The target is a helix-hairpin-helix domain-containing protein from Actinomycetota, possibly a single domain of it. Its site is mostly helical, with a hydrophobic patch bordered by polar and largely basic residues.

Target sequence: MKKPKKSNQDLDISQAELDRYESLDREWREYGISAPARRALVDAKLYKVSDLRKISQSDLEDLHGMGKSAVARLKVLMNAKKIKFLP

Starting nanobody (VHH): QVQLQESGGGLVQPGGSLRLSCAASGSISSTYDVGWYRQAPGKQRELVAAIFSNGKTIYADSVKGRFTISRDNAKNTVYLQMNSLKPEDTAVYYCTAIPRDTDPEYWGQGTQVTVSS

Here is the predicted structure of the unmutated complex.
Amino acid sequence: MKKPKKSNQDLDISQAELDRYESLDREWREYGISAPARRALVDAKLYKVSDLRKISQSDLEDLHGMGKSAVARLKVLMNAKKIKFLP
Amino acid sequence: QVQLQESGGGLVQPGGSLRLSCAASGSISSTYDVGWYRQAPGKQRELVAAIFSNGKTIYADSVKGRFTISRDNAKNTVYLQMNSLKPEDTAVYYCTAIPRDTDPEYWGQGTQVTVSS
Repeated sequence: MKKPKKSNQDLDISQAELDRYESLDREWREYGISAPARRALVDAKLYKVSDLRKISQSDLEDLHGMGKSAVARLKVLMNAKKIKFLP
Repeated sequence: QVQLQESGGGLVQPGGSLRLSCAASGSISSTYDVGWYRQAPGKQRELVAAIFSNGKTIYADSVKGRFTISRDNAKNTVYLQMNSLKPEDTAVYYCTAIPRDTDPEYWGQGTQVTVSS
């Protein structure tokens, strides 16, 4: 039931979709999280640092578009706010 | 590539101030995130403050309003200004470039801060 790895969104993201991500990813943009990582976070319904308690570390790392540098910055933000991943 | 050296620690009375420096021997340009961490005896190392490459800063709740992290790109240095120091701020303070904070071989010796009467 999963979407194919290659989707039309990856090749031709509409202006409406870009606007949707921008309306939801402001906190991530303020911290400078890369666009692929921000899309991954929004698609997983994670919009702010406190939402990271809703996902395990391994699941976060496995999100498509989530690079190592983005994970490293997210873990720093979590440390500062005492947020822990799901077990 | 980038090597960071902490300095500025010392002994200070409660309510006092110290300014820690994190000087790079290579470029610590605006393309690196830098974090200050601390570790007190018997405790886990914890983040104190970070400054990201886009200039955004973040602080542990325990230091908000008392500590300020800043970057001087001309001097290739990140500072931690610590005001209103308390005994619970006593720790060894470390700076590192992120993501090196997850790699134990990049942690240096740190600089000791002791807050005591």

Nothing here is measured in a lab: structures and outcomes alike are computed. Numbering is sequential along each chain.

At the start, binder Phe52 in CDR2 lies against target Tyr31, Arg73, Val76 and Leu77, with binder Leu47, Ile58 and Ile98 covering nearby surface. Binder Asp33 and Glu46 form salt bridges with target Arg73 and Lys82, respectively. Each design makes replacements in the incumbent, the best binder so far, and they carry forward only if it improves.

## Design 1: Phe52Gly

Phe52Gly is predicted to leave the binder holding the target far less tightly. Glycine removes the ring that touches target Tyr31, Arg73, Val76 and Leu77, and no reliable pose remains. The likely cause is a hole in the middle of the interface.

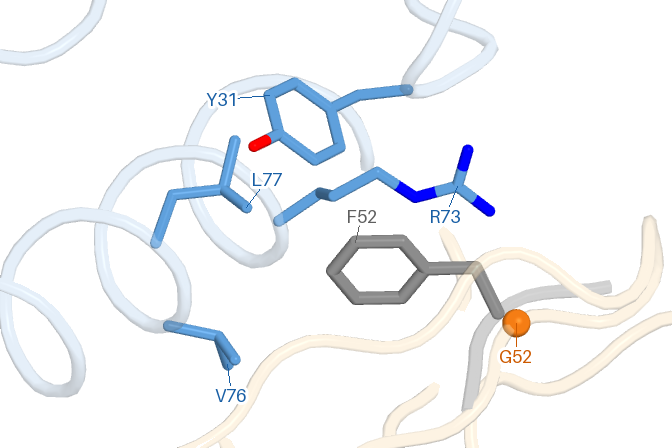
Phe52Gly laid onto the incumbent's pose, with the old residue gray, the new one orange, and target Tyr31, Arg73, Val76 and Leu77 blue. Here and below, any dashes link polar atoms that lie close in one sampled model; the text counts only contacts that most of the models share.

## Design 2: Asp33Gly

Asp33Gly, in CDR1, gives a large loss in predicted affinity. Glycine cannot keep the salt bridge to target Arg73, and the binder's placement becomes uncertain. The charge pair probably anchors it, although added backbone flexibility could also matter.

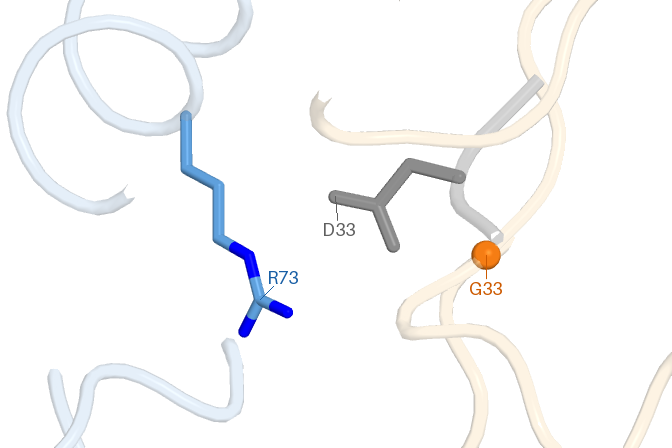
Asp33Gly beside target Arg73.

## Design 3: Phe52Ala, Tyr59Leu, Ile98Trp, Asp101Glu

With Phe52Ala, Tyr59Leu, Ile98Trp and Asp101Glu, the predicted advantage goes heavily to the incumbent. There, binder Ile98 meets target Ala72 and Val76, while binder Tyr59 and Asp101 only graze the surface. The variant has no dependable pose. Losing the Phe52 ring is a plausible cause, but it is not isolated here.

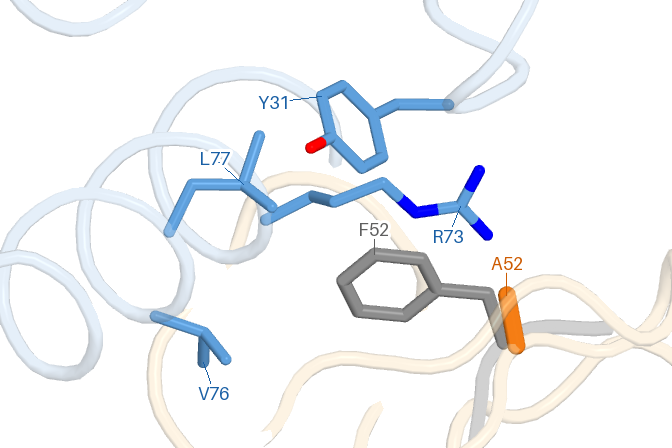
Phe52Ala laid onto the incumbent's pose, with target Tyr31, Arg73, Val76 and Leu77.

## Design 4: Phe52Gln

The calculations indicate that Phe52Gln strongly disfavors complex formation. No convincing arrangement emerges. Glutamine has reach, but its polar amide is presumably a poor substitute for a ring against target Val76 and Leu77.

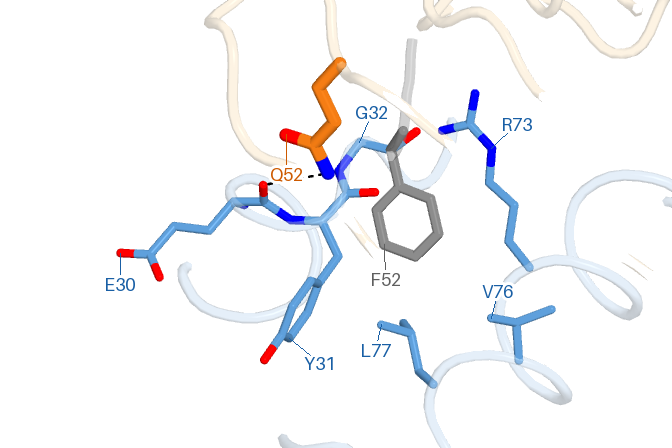
Phe52Gln with target Glu30, Tyr31, Gly32, Arg73, Val76 and Leu77.

## Design 5: Phe52Met

Phe52Met renders the modelled binder less sticky toward the target. Of the ring's partners, methionine keeps only target Arg73, and binder Ile58 loses target Ala80. The setback is milder than with glycine or glutamine, suggesting that a flexible hydrophobic chain does part of the ring's job.

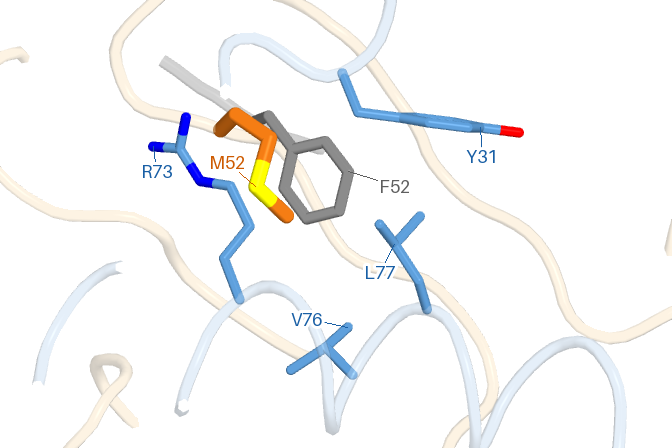
Phe52Met with target Tyr31, Arg73, Val76 and Leu77.

## Design 6: Ile98Pro

Compared with the incumbent, Ile98Pro shows about the same predicted affinity and is not kept. This CDR3 position lets go of target Ala72 and Val76, while neighboring binder Pro99 settles against that valine, which may compensate.

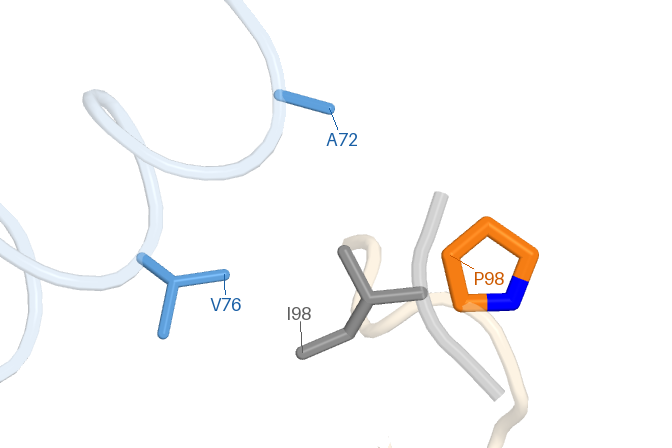
Ile98Pro with target Ala72 and Val76.

## Design 7: Phe52Ser

Phe52Ser is expected to make binding much weaker. The binder can no longer be placed with confidence. Small and polar, serine probably cannot cover the patch between target Tyr31 and Val76.

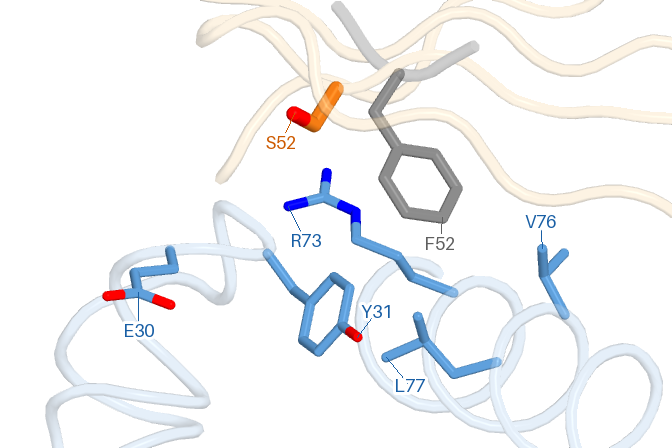
Phe52Ser with target Glu30, Tyr31, Arg73, Val76 and Leu77.

## Design 8: Phe52Ile, Ser53Glu, Asn54Ile, Ile98Met

Phe52Ile, Ser53Glu, Asn54Ile and Ile98Met together bring a large loss in computed affinity. In the incumbent, binder Ser53 hydrogen-bonds to target Arg73, and binder Asn54 to the backbone of target Glu30. Both change along with two packing residues, leaving no trustworthy pose and no way to apportion the loss.

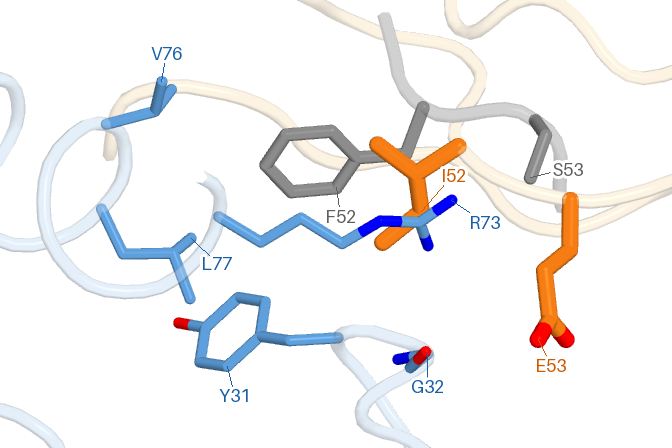
Phe52Ile and Ser53Glu with target Tyr31, Gly32, Arg73, Val76 and Leu77.

## Design 9: Ile98Phe

Ile98Phe against the incumbent is roughly a tie in predicted binding, so isoleucine stays. The ring keeps target Val76 but gives up Ala72, while binder Lys56 gains contact with target Glu30. Position 98 appears to tolerate quite different shapes.

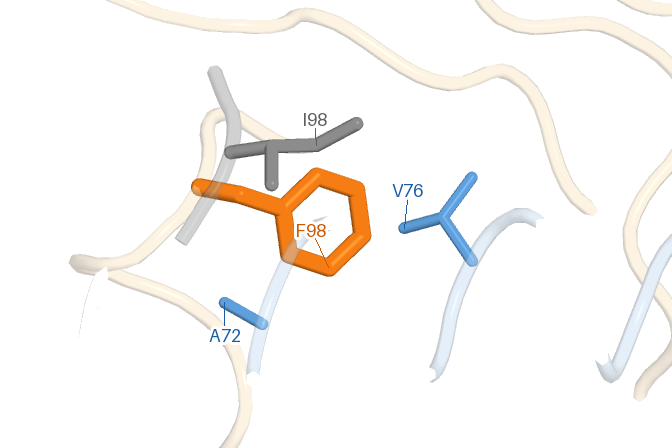
Ile98Phe with target Ala72 and Val76.

## Design 10: Ile58Tyr

Ile58Tyr is calculated to work strongly against the complex. The CDR2 isoleucine fits against target Tyr31, Leu77 and Ala80, whereas tyrosine yields no settled pose. Its longer, rigid, hydroxyl-tipped side chain may not fit that space.

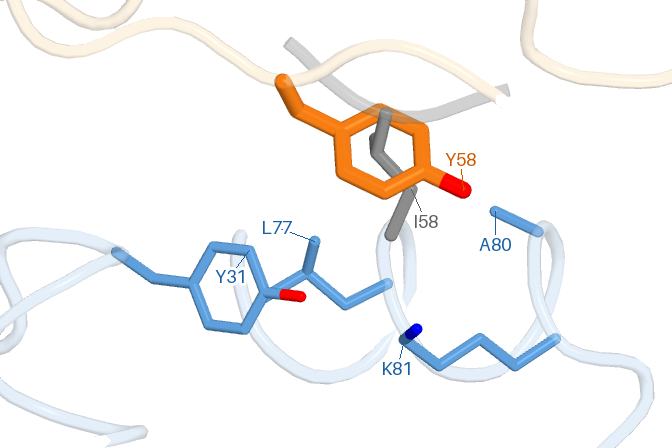
Ile58Tyr with target Tyr31, Leu77, Ala80 and Lys81.

## Design 11: Arg100Gln

Arg100Gln makes the binder stickier in the prediction, and this design becomes the incumbent. The CDR3 arginine has no stable partner, whereas glutamine rests against target Ser69. Binder Ile58 meanwhile loses target Ala80. The gain may come from the new contact, or from removing a positive charge near a basic surface.

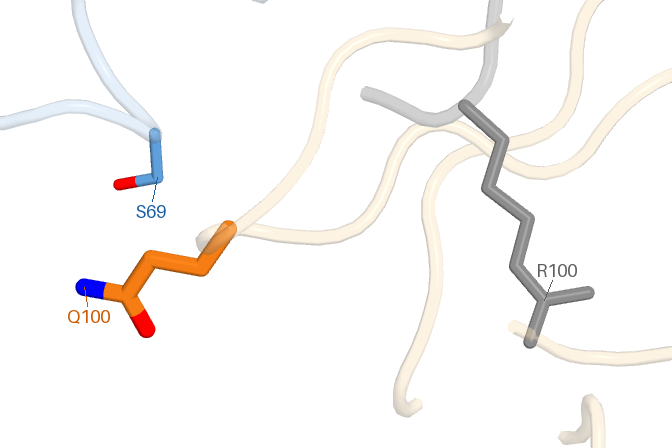
Arg100Gln beside target Ser69, with the previous binder laid onto the new pose.

## Design 12: Asn54Ala

Relative to the new incumbent, Asn54Ala shows a large loss of predicted affinity. Here the asparagine only brushes target Glu30, Tyr31, Gly32 and Arg73, and alanine makes no lasting contact. Such light contacts do not explain so large a loss; asparagine may also help shape the CDR2 turn.

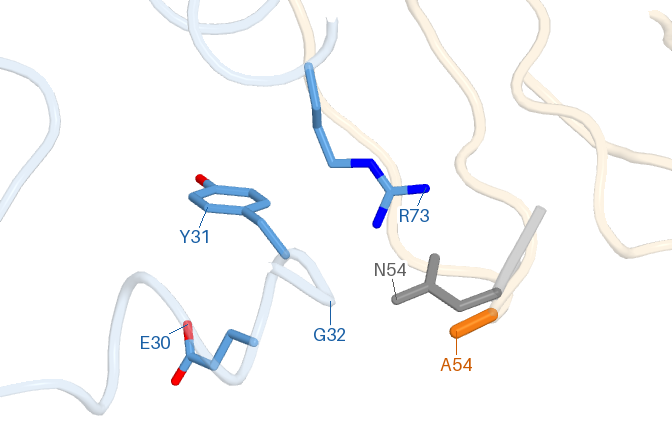
Asn54Ala with target Glu30, Tyr31, Gly32 and Arg73.

## Design 13: Phe52Ala

Phe52Ala is predicted to loosen binding greatly. A methyl group replaces the ring lying on target Arg73, Val76 and Leu77, and the pose becomes unreliable. The replacement is damaging by itself here, so it could account for design 3, without clearing the other changes there.

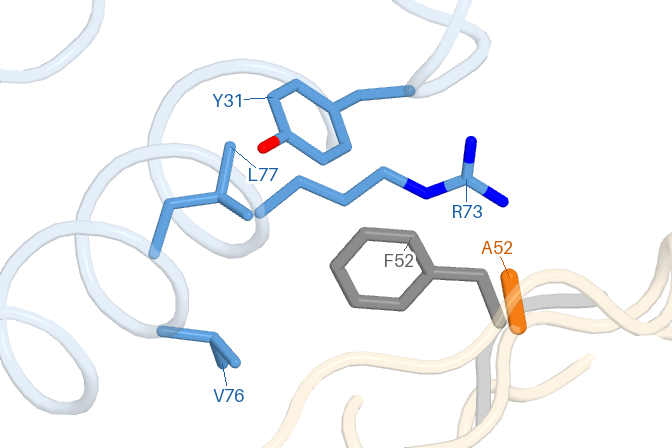
Phe52Ala laid onto the incumbent's pose, near target Tyr31, Arg73, Val76 and Leu77.

## Design 14: Phe52Tyr, Ser53Pro, Gln100Gly, Asp101Val

The variant with Phe52Tyr, Ser53Pro, Gln100Gly and Asp101Val drops steeply in computed affinity. It has no credible pose. Proline removes the hydroxyl that bonds to target Arg73, glycine removes the side chain touching target Ser69, and valine replaces an acid that skims target Lys68. Whether tyrosine alone would serve at binder position 52 remains open.

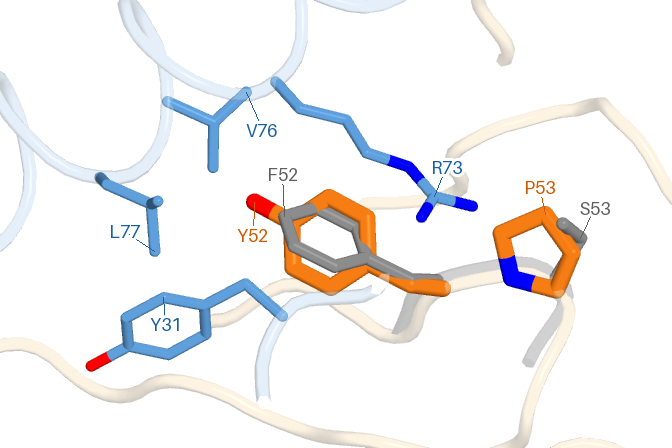
Phe52Tyr and Ser53Pro laid onto the incumbent's pose, with target Tyr31, Arg73, Val76 and Leu77.

## Design 15: Asp33Trp

Between Asp33Trp and the incumbent, predicted binding favors the incumbent by far. Tryptophan trades the salt bridge for packing against target Tyr31, Arg73, Val76 and Leu77, and the binder shifts. New contacts join binder Thr31, Ile58 and Ile98 to target Arg73, Ala80 and Ser69, respectively. However, binder Phe52 loses target Arg73 and Val76, and binder Glu46 loses its bridge to target Lys82. The indole seems to compete with Phe52 for one patch, without repaying the lost charge pairs.

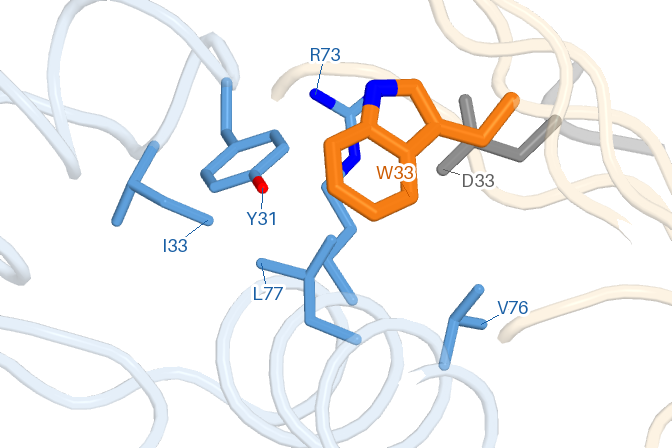
Asp33Trp with target Tyr31, Ile33, Arg73, Val76 and Leu77.

## Design 16: Thr57Glu, Ile58Val, Ile98Phe, Pro99Asn

The calculations indicate that Thr57Glu, Ile58Val, Ile98Phe and Pro99Asn together favor complex formation, and all four carry forward. Binder position 58 still touches target Tyr31 and Leu77, position 98 still touches target Ala72, and positions 57 and 99 still lack stable partners. The contacts leave the gain unexplained. Added negative charge or altered loop shape might help, but no single replacement can be credited.

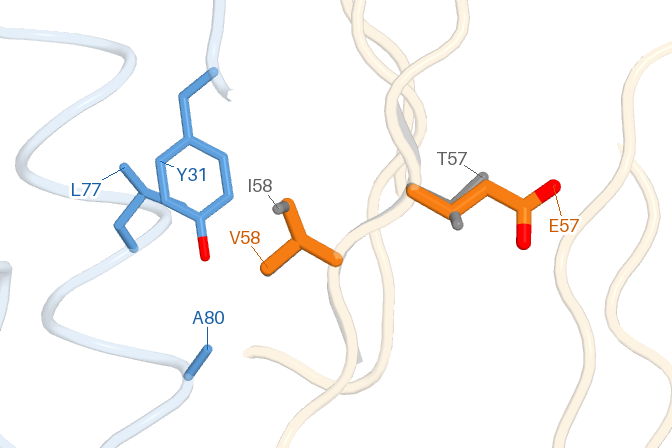
Ile58Val and Thr57Glu with target Tyr31, Leu77 and Ala80.

## Design 17: Asp103Asn

Asp103Asn strengthens the binder's predicted hold and joins the incumbent. The CDR3 aspartate scarcely reaches target Lys68, whereas asparagine hydrogen-bonds to both the backbone and the side chain of target Ser69. Binder Gln100 also gains a bond to that serine's backbone and leans on target Arg73. An amide can donate hydrogen bonds as well as accept them, which probably helps seat the loop.

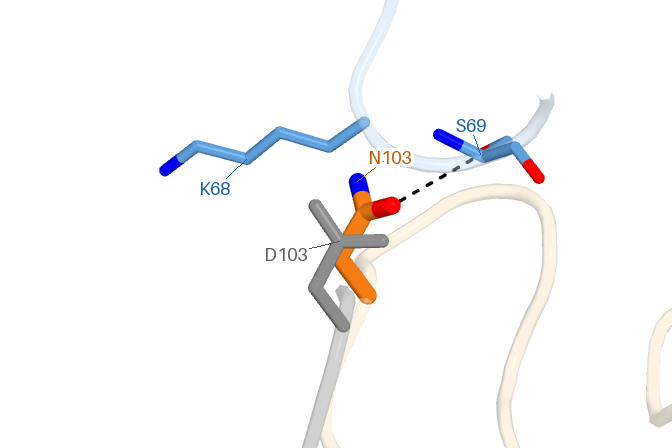
Asp103Asn with target Lys68 and Ser69.

## Design 18: Phe52Ile, Lys56Arg, Val58Leu, Tyr59Trp

Compared with the incumbent, the binder carrying Phe52Ile, Lys56Arg, Val58Leu and Tyr59Trp shows far lower predicted affinity. Beforehand, binder Lys56 meets target Tyr31, binder Val58 meets target Leu77, and binder Tyr59 grazes target Ala80. All three grow as the central ring disappears, and no clear pose survives. Ring loss fits the earlier results, though crowding may contribute.

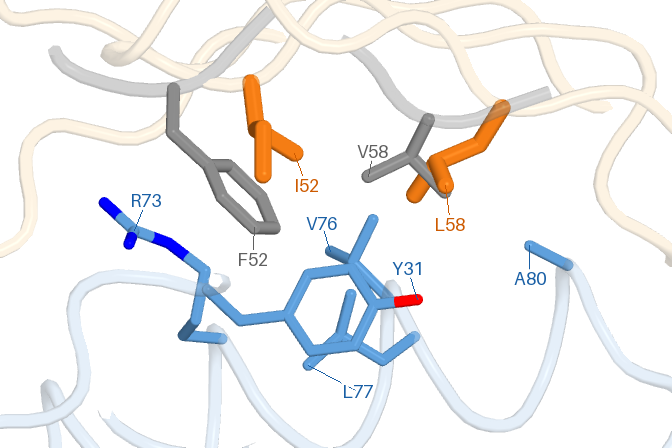
Phe52Ile and Val58Leu with target Tyr31, Arg73, Val76, Leu77 and Ala80.

## The resulting binder

Design 17 is the best overall, predicted to bind far better than the start and with a confidently modelled interface. It carries Thr57Glu, Ile58Val, Ile98Phe, Pro99Asn, Arg100Gln and Asp103Asn.

Final sequence: QVQLQESGGGLVQPGGSLRLSCAASGSISSTYDVGWYRQAPGKQRELVAAIFSNGKEVYADSVKGRFTISRDNAKNTVYLQMNSLKPEDTAVYYCTAFNQDTNPEYWGQGTQVTVSS

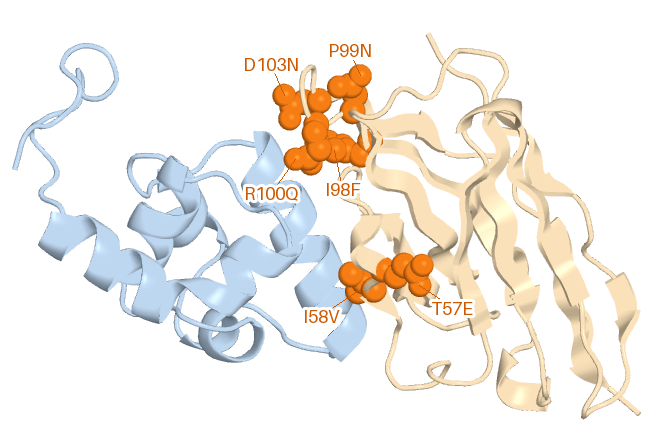
The final complex, with the target pale blue, the binder pale orange and side chains that differ from the start as orange spheres.

## What this target wants

The predictions favor phenylalanine at binder position 52, spanning target Tyr31, Arg73, Val76 and Leu77, and aspartate at binder position 33, paired with that arginine. They also favor keeping binder Asn54 and a compact aliphatic residue, isoleucine or valine, at 58. In CDR3 they prefer neutral amides at 100 and 103, facing target Ser69, while position 98 accepts isoleucine, proline or phenylalanine.

Binder Glu46, Leu47 and Ser53 supply a salt bridge, hydrophobic packing and a hydrogen bond in both the starting and final models, though none is tested alone. The predictions argue against small, polar or flexible substitutes for binder Phe52, glycine or tryptophan at 33, alanine at 54 and tyrosine at 58.